# Changing a minibinder for an HxlR family regulator

The target is a DNA-binding HxlR family transcriptional regulator from Catenuloplanes, or possibly one domain of it: MPGVSQKMLTRTLRQLEVDGLAHRRVEPTSPPAVHYSLTALGDTLVAPLRELKRWAETHMSTIGTTR

Our starting design is a 92-residue minibinder: EGTYEPTFVVEYKDNEKAKEVAKSRIKEFIDFAKIIFPDASFKVEERTENGKKVFVIYIEVKAKNKKLSRRLLKLLALMAIVFSGGEITVPQ

Modelled complex:
């Protein structure tokens, strides 16, 4: 199967909107553009995600090399 | 053939500082996403669409697990928003 499609990402982003984590905004261009940003609740995930990234960068490359 | 649709788009203001910031943020996303999805590949193209400067991101993830799943796609979507400066655009 080729890549992650727009339909798959859109369905996922709509779920994030339902969960209260993302805000959906439609720009009335031709064709319309749909923008997704974080709600106040979603924004609370920024710091945890950045810490996870830091951990992964430090540990996953090390773990993958048996050192 | 090579007619993959873009997965998402990141708009940046038409100046070199904003372009560098956007590029750096996209690199942050890709580096992290490759750790989480080691079989994923990513392509980034610079375009001007309707007078707007954008980076276009393509993601290919080979599904090796039939339950690669809303949960993992949620994580991918959150990472895209967080590491793209807080907003992404989905074309069409």
């Amino acid at each position: 199967m080729p890549g992650v499609s727009q339909k798959m990402l859109t369905r996922t982003l709509r779920q994030l909107e339902v969960d209260g984590l993302a805000h959906r905004r439609v720009e009335p261009t031709s064709p319309p553009a749909v923008h997704y940003s974080l709600t106040a609740l979603g924004d609370t995930l920024v710091a945890p995600l950045r810490e996870l990234k830091r951990w992964a960068e430090t540990h996953m490359s090390t773990i993958g090399t048996t050192r | 053939e090579g007619t993959y649709e873009p997965t998402f788009v990141v708009e940046y203001k038409d100046n070199e500082k904003a372009k560098e910031v956007a590029k750096s943020r996209i690199k942050e996303f890709i580096d992290f996403a490759k750790i989480i999805f080691p079989d994923a590949s990513f392509k980034v193209e610079e375009r001007t669409e309707n007078g707007k400067k954008v980076f276009v991101i393509y993601i290919e993830v080979k599904a090796k697990n039939k339950k690669l799943s809303r949960r993992l796609l949620k994580l991918l979507a959150l990472m895209a928003i967080v590491f793209s400066g807080g907003e992404i655009t989905v074309p069409q």

The site offers helices bearing nonpolar side chains such as M8, L13, L16, L49 and L52, a strand that can pair with the binder at V34 and Y36, and charges including D19, R25, R50 and K53. All structures and binding outcomes here are computed predictions, not experimental findings.

1. We begin with E28→G/L73→I. Binder E28 forms salt bridges with target R50 and K53, while binder L73 rests against target M8 and T12. What does the pair do to predicted binding? Nothing notable, so the start remains the running best. Glycine gives up both bridges and isoleucine keeps only T12, suggesting that the lost contacts are dispensable.

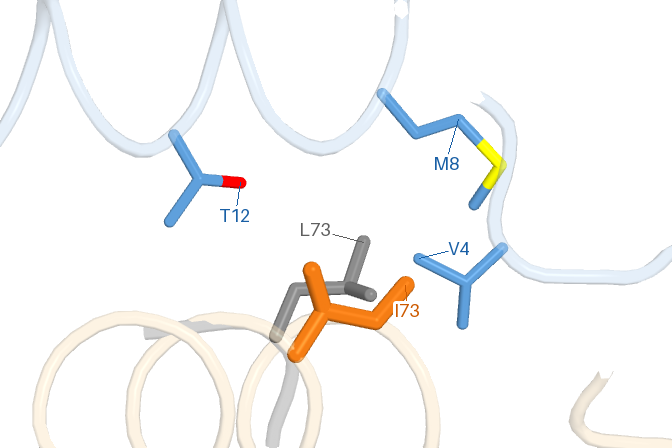
L73→I is shown near target V4, M8 and T12, with the old side chain gray, the new one orange and target residues blue. The close-ups each come from a single predicted structure, whose polar contacts are dashed; the text goes by what most predictions agree on, which may be fewer bonds.

2. In L78→W/P91→Y, the outgoing leucine touches target L16 and L45, and the proline target Q6. Is this a weaker or stronger partner? Neither, by prediction. Tryptophan adds target L21, while tyrosine meets target A33 and hydrogen-bonds to Q6 through its backbone. There seems to be room for bulk, but little reward.

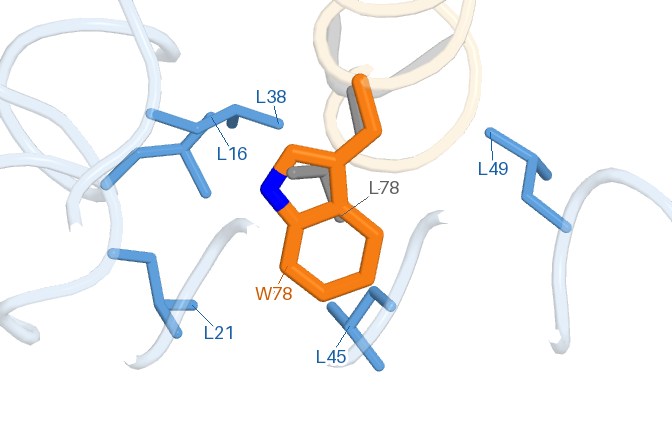
L78→W is shown among target L16, L21 and L45.

3. L68→E/S69→A/R70→E alters three residues of the binder's second helix, none in steady contact with the target. Does it outperform the running best? Yes, by a wide predicted margin, and we carry all three forward. Binder A69 and E70 settle against target M8, and E70 pairs with target R11; binder E68 remains unengaged. Reversing a positive charge near an arginine plausibly helps, though the changes are not tested separately.

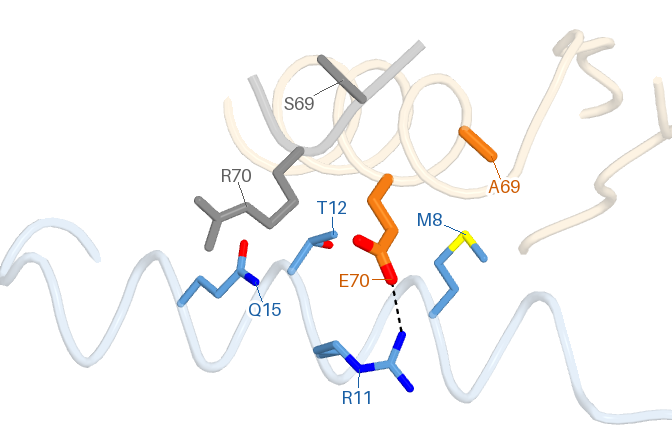
R70→E and S69→A are shown beside target M8, R11, T12 and Q15.

4. Take E28→D/L73→I, with the glutamate now bridging target R50 and touching K53, and the leucine on target M8. Would you expect it to hurt? The modelled interaction stays about the same. Aspartate bridges both positive residues and isoleucine adds target L9, but binder P6, V90 and P91 lose contacts, perhaps offsetting any gain.

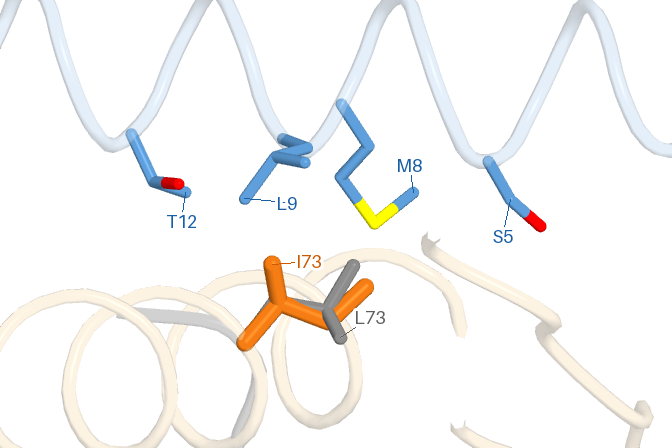
L73→I is shown with target S5, M8, L9 and T12.

5. Next is K66→M/L73→I/V90→Y. The lysine and leucine touch target M8; the valine nestles against target L9, L13 and Y36. Does this strengthen or weaken the complex? It greatly weakens it in the model. Tyrosine keeps the backbone bond to target V34 but leaves valine's nonpolar neighbours for target T10. Both other positions retain M8, so an oversized ring is the leading suspect.

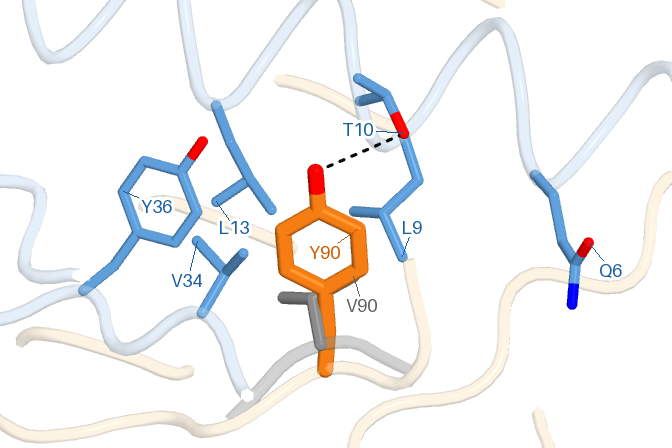
V90→Y is shown among target L9, T10, L13, V34 and Y36.

6. F32→I/F83→M removes two rings that lie against target K53, the first also touching target L52. What happens to binding? It is predicted to fall sharply. Isoleucine contacts target L49 and K53, and methionine target L49 and R50. Broad aromatic faces may cover this helix better, although we cannot say which ring matters more.

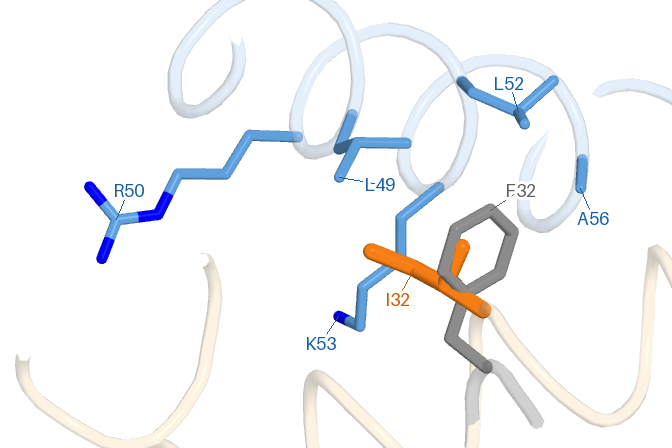
F32→I is shown facing target L49, L52 and K53.

7. Consider E5→L/Q92→D. Binder E5 hydrogen-bonds through its backbone to target S5, and binder Q92 has no steady partner. Is the variant a weaker or stronger binder? Weaker, the prediction says. The S5 bond survives and aspartate grazes target P32, but binder P6 and P91 lose contacts with target S5 and Q6, respectively. Disturbed loops may be responsible.

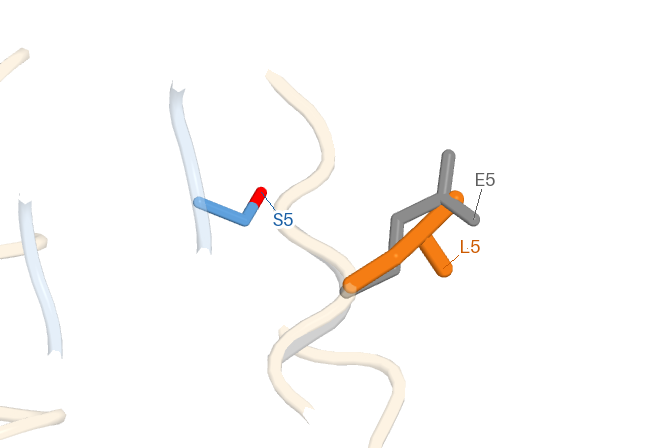
E5→L is shown next to target S5.

8. E1→S/K52→R changes a terminal residue with no lasting target contact and a lysine paired with target E27. Does it beat the running best? Yes, predicted binding improves, and both changes stay. Serine remains unengaged and arginine makes the same salt bridge, so the contacts do not explain the gain.

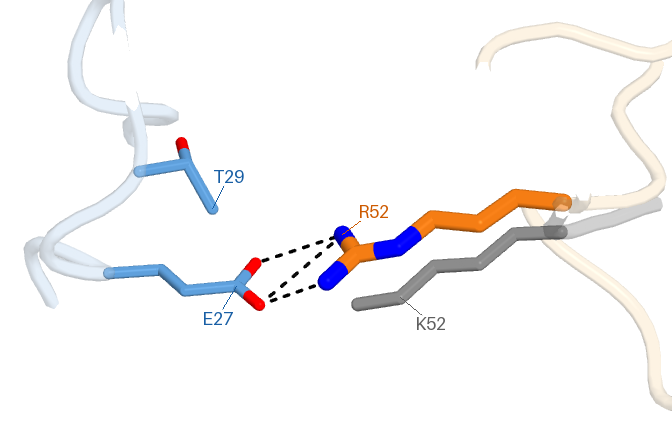
K52→R is shown with target E27 and T29.

9. In E28→D/I81→L, the glutamate bridges target R50 and the isoleucine lies along target Y36, S37 and L38. Is harm likely? No, it is predicted to help, and this becomes the running best. Aspartate adds a bridge to target K53, while leucine keeps the strand contacts and reaches target L13. Since aspartate brings no net gain in step 4, leucine's shape is the likelier cause, though unproven.

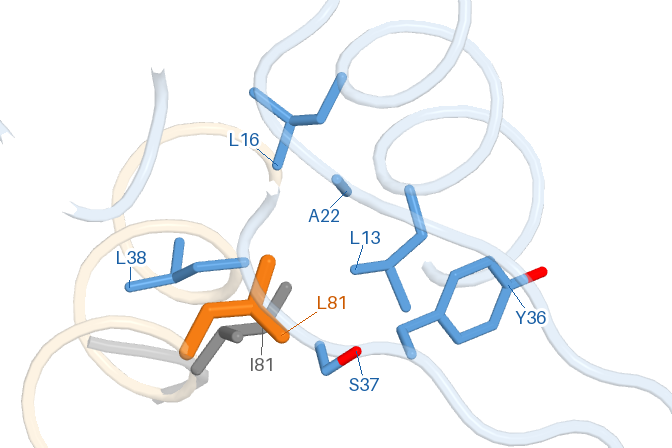
I81→L is shown among target L13, Y36, S37 and L38.

10. Now try E5→Y/K66→M. The glutamate's backbone bonds to target S5; the lysine touches target M8 near the like charge of target R11. Does the complex tighten or loosen? Neither, as modelled. The S5 and M8 contacts persist while the charge pairing disappears, suggesting that this repulsion costs little.

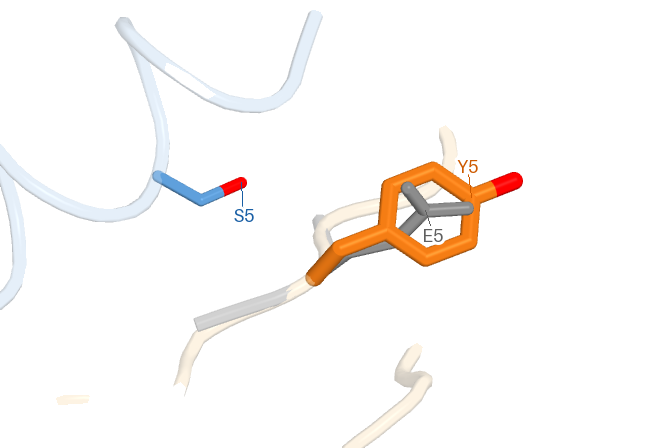
E5→Y is shown beside target S5.

11. Y4→V/R52→K/V82→W replaces a tyrosine on target M8, an arginine paired with target E27, and a valine among target L38, V46 and L49. What does that do to binding? It weakens predicted binding severely. Lysine keeps the bridge, but the new valine loses M8 and tryptophan retains only L49. Crowding at binder position 82 and the loss of cover over M8 could both contribute.

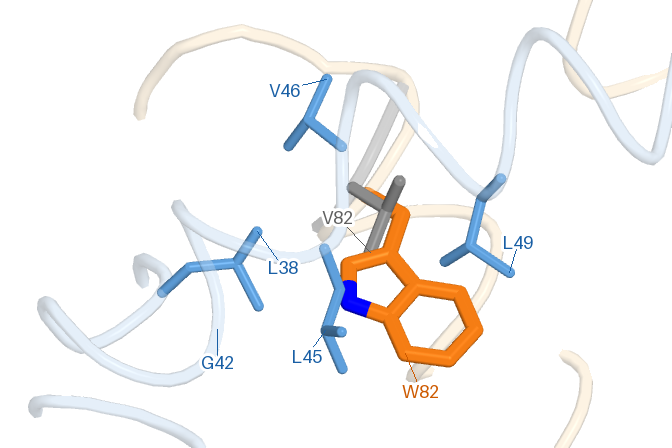
V82→W is shown among target L38, G42, L45, V46 and L49.

12. With E5→K/I36→L/K66→E, we revisit the residues at target S5 and M8 and alter an isoleucine that has no steady contact. Is this partner weaker or stronger? Apparently neither, in the model. The S5 and M8 contacts remain and leucine stays unengaged. Binder E66 forms no bridge to target R11, which may be why this charge reversal earns nothing.

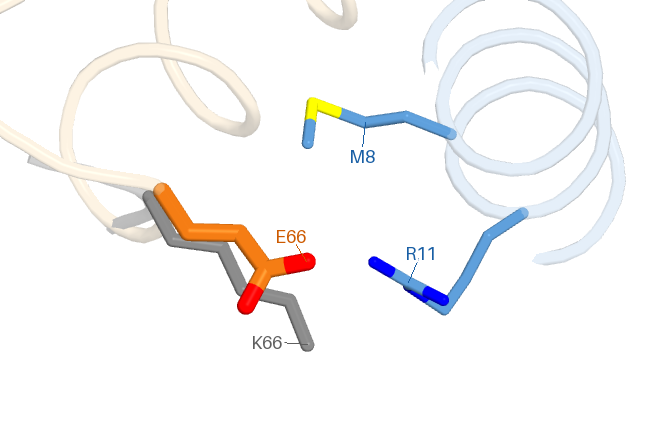
K66→E is shown near target M8 and R11.

13. In P6→L/K66→Y/G86→D, the proline touches target S5 and L9, the lysine target M8, and the glycine just brushes target Y36 and S37. Does it outperform the running best? No, it is predicted to underperform. Tyrosine hydrogen-bonds to target R11, but leucine loses S5 and aspartate gains nothing. Proline and glycine may support loop shapes that their replacements adopt less readily.

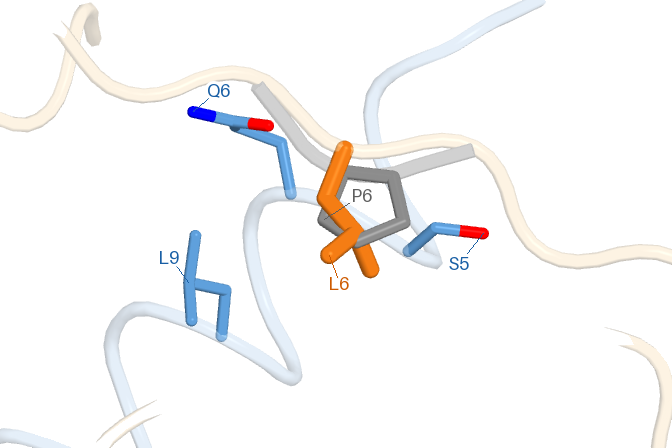
P6→L is shown alongside target S5, Q6 and L9.

14. T7→E/R52→K involves a backbone hydrogen bond to target Q6 and the salt bridge to target E27. Should we expect damage? No, computed binding holds steady, and both interactions survive. Either positive side chain seems adequate, which cautions against crediting arginine alone for step 8.

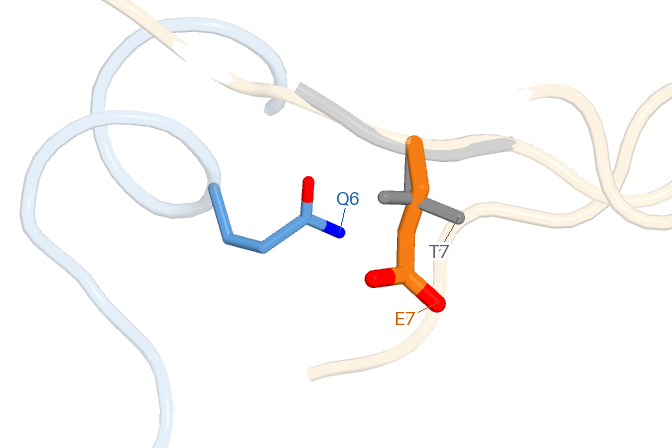
T7→E is shown next to target Q6.

15. Y4→W/F32→S/F83→Q changes the tyrosine on target M8 and the two rings that together cover target R50, L52 and K53. Does it strengthen or weaken the complex? The predicted complex is far weaker. Tryptophan keeps M8 and serine hydrogen-bonds to K53, but glutamine scarcely reaches that lysine. As in step 6, lost aromatic packing is the likely cost.

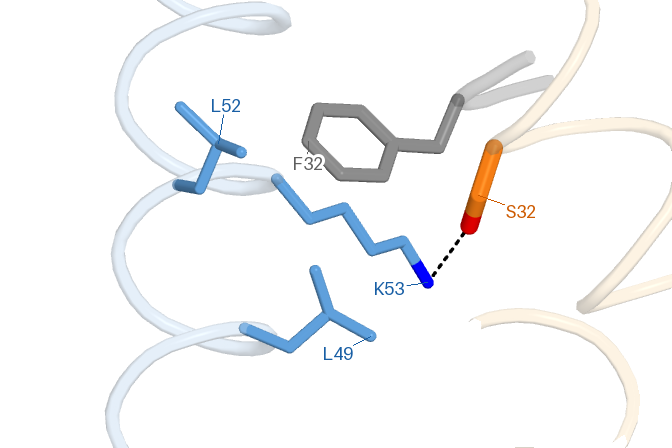
F32→S is shown facing target L49, L52 and K53.

16. E5→K/L73→I returns to the glutamate bonded to target S5 and the leucine on target M8. What happens to predicted binding? Nothing notable. Isoleucine adds target L9, and lysine keeps the S5 bond, presumably because it needs only the backbone.

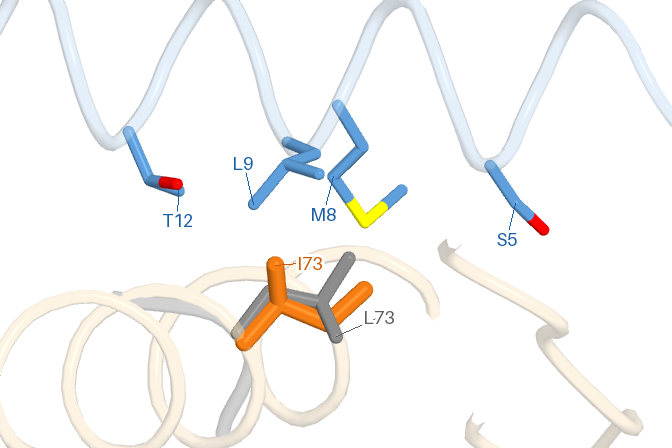
L73→I is shown near target S5, M8, L9 and T12.

17. E5→D/A77→E shortens the residue at target S5 and enlarges an alanine lying against target L13. Is the result a weaker or stronger partner? Weaker, it appears from the model. Aspartate adds a hydrogen bond to S5, and glutamate bonds to target T12 and the L13 backbone, but binder L81 loses L13. Placing a charge among leucines probably costs more than these bonds repay.

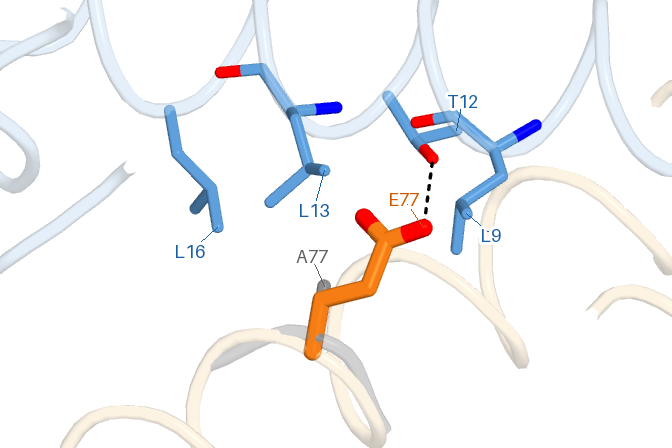
A77→E is shown among target L9, T12, L13 and L16.

18. In K74→D/L81→H, the lysine touches target T12 and L16 and bridges D19, while the leucine sits between target L13 and the strand. Does this surpass the running best? No, it is predicted to do far worse. No reliable bound arrangement emerges, so we cannot inspect new contacts. Repulsion from D19 and a polar ring in a nonpolar site are both plausible causes.

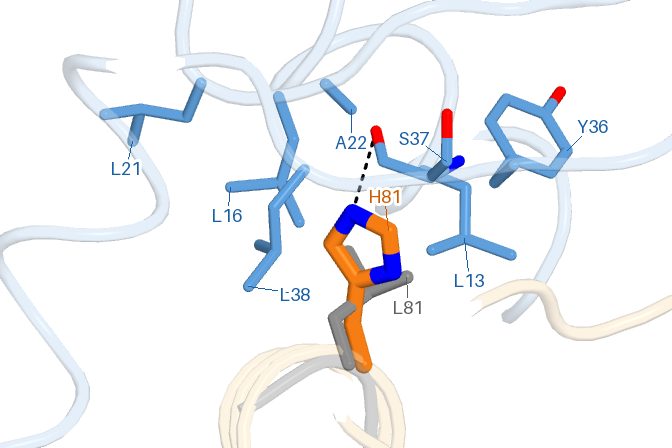
L81→H is shown with target L13, L16, Y36 and L38.

19. A40→V/L73→I changes a loop alanine without steady target contact and the leucine on target M8. Is it likely to hurt? No, the predicted interaction is about the same. Valine finds no partner and isoleucine again adds target L9, so leucine and isoleucine seem interchangeable here.

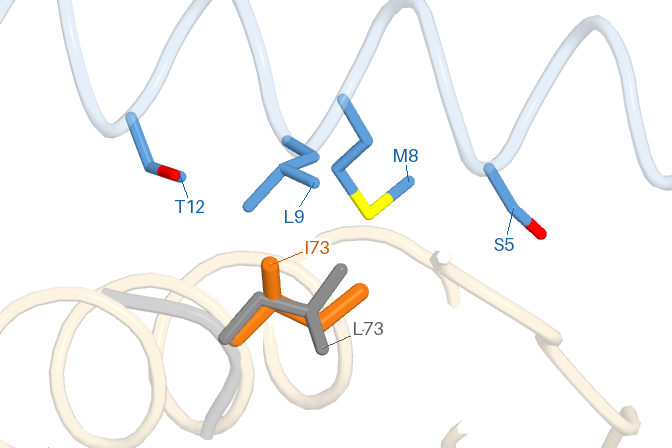
L73→I is shown beside target S5, M8, L9 and T12.

The overall best comes from step 9, carries E1→S/E28→D/K52→R/L68→E/S69→A/R70→E/I81→L, and is predicted to bind far better than the start: SGTYEPTFVVEYKDNEKAKEVAKSRIKDFIDFAKIIFPDASFKVEERTENGRKVFVIYIEVKAKNKKEAERLLKLLALMALVFSGGEITVPQ

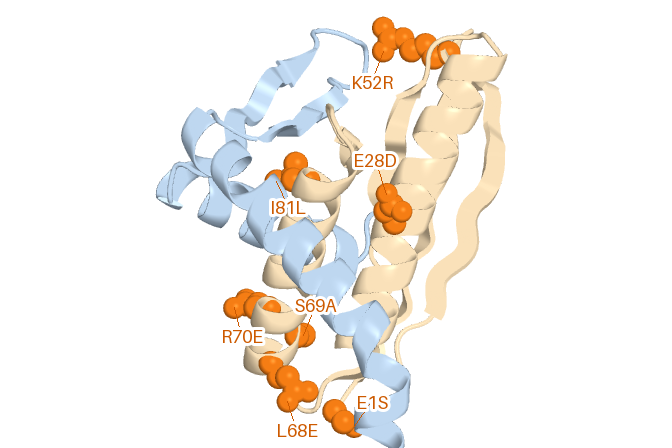
The final complex is shown with the target pale blue, the binder pale orange and side chains that differ from the start as orange spheres.

So what does this target want? Because the changes come in groups, our answer for each position is an inference. The predictions favor a closely fitted nonpolar centre: small binder A77 against target L13, binder leucines at 78 and 81, and compact valines at 82 and 90, with binder residues 88 and 90 pairing along the target's strand. They also favor binder rings at 32 and 83 over target K53. Around that centre, they favor binder A69 and an acidic residue at 70 by target M8 and R11, and positive side chains at binder 74 and 52 facing target D19 and E27.

They weigh against large rings at binder 82 or 90, charged or polar groups at 77 or 81, an acid at 74, removing both phenylalanines at 32 and 83, and replacing loop residues P6 and G86 together. In these predictions, an extra hydrogen bond does not make up for disturbed nonpolar packing.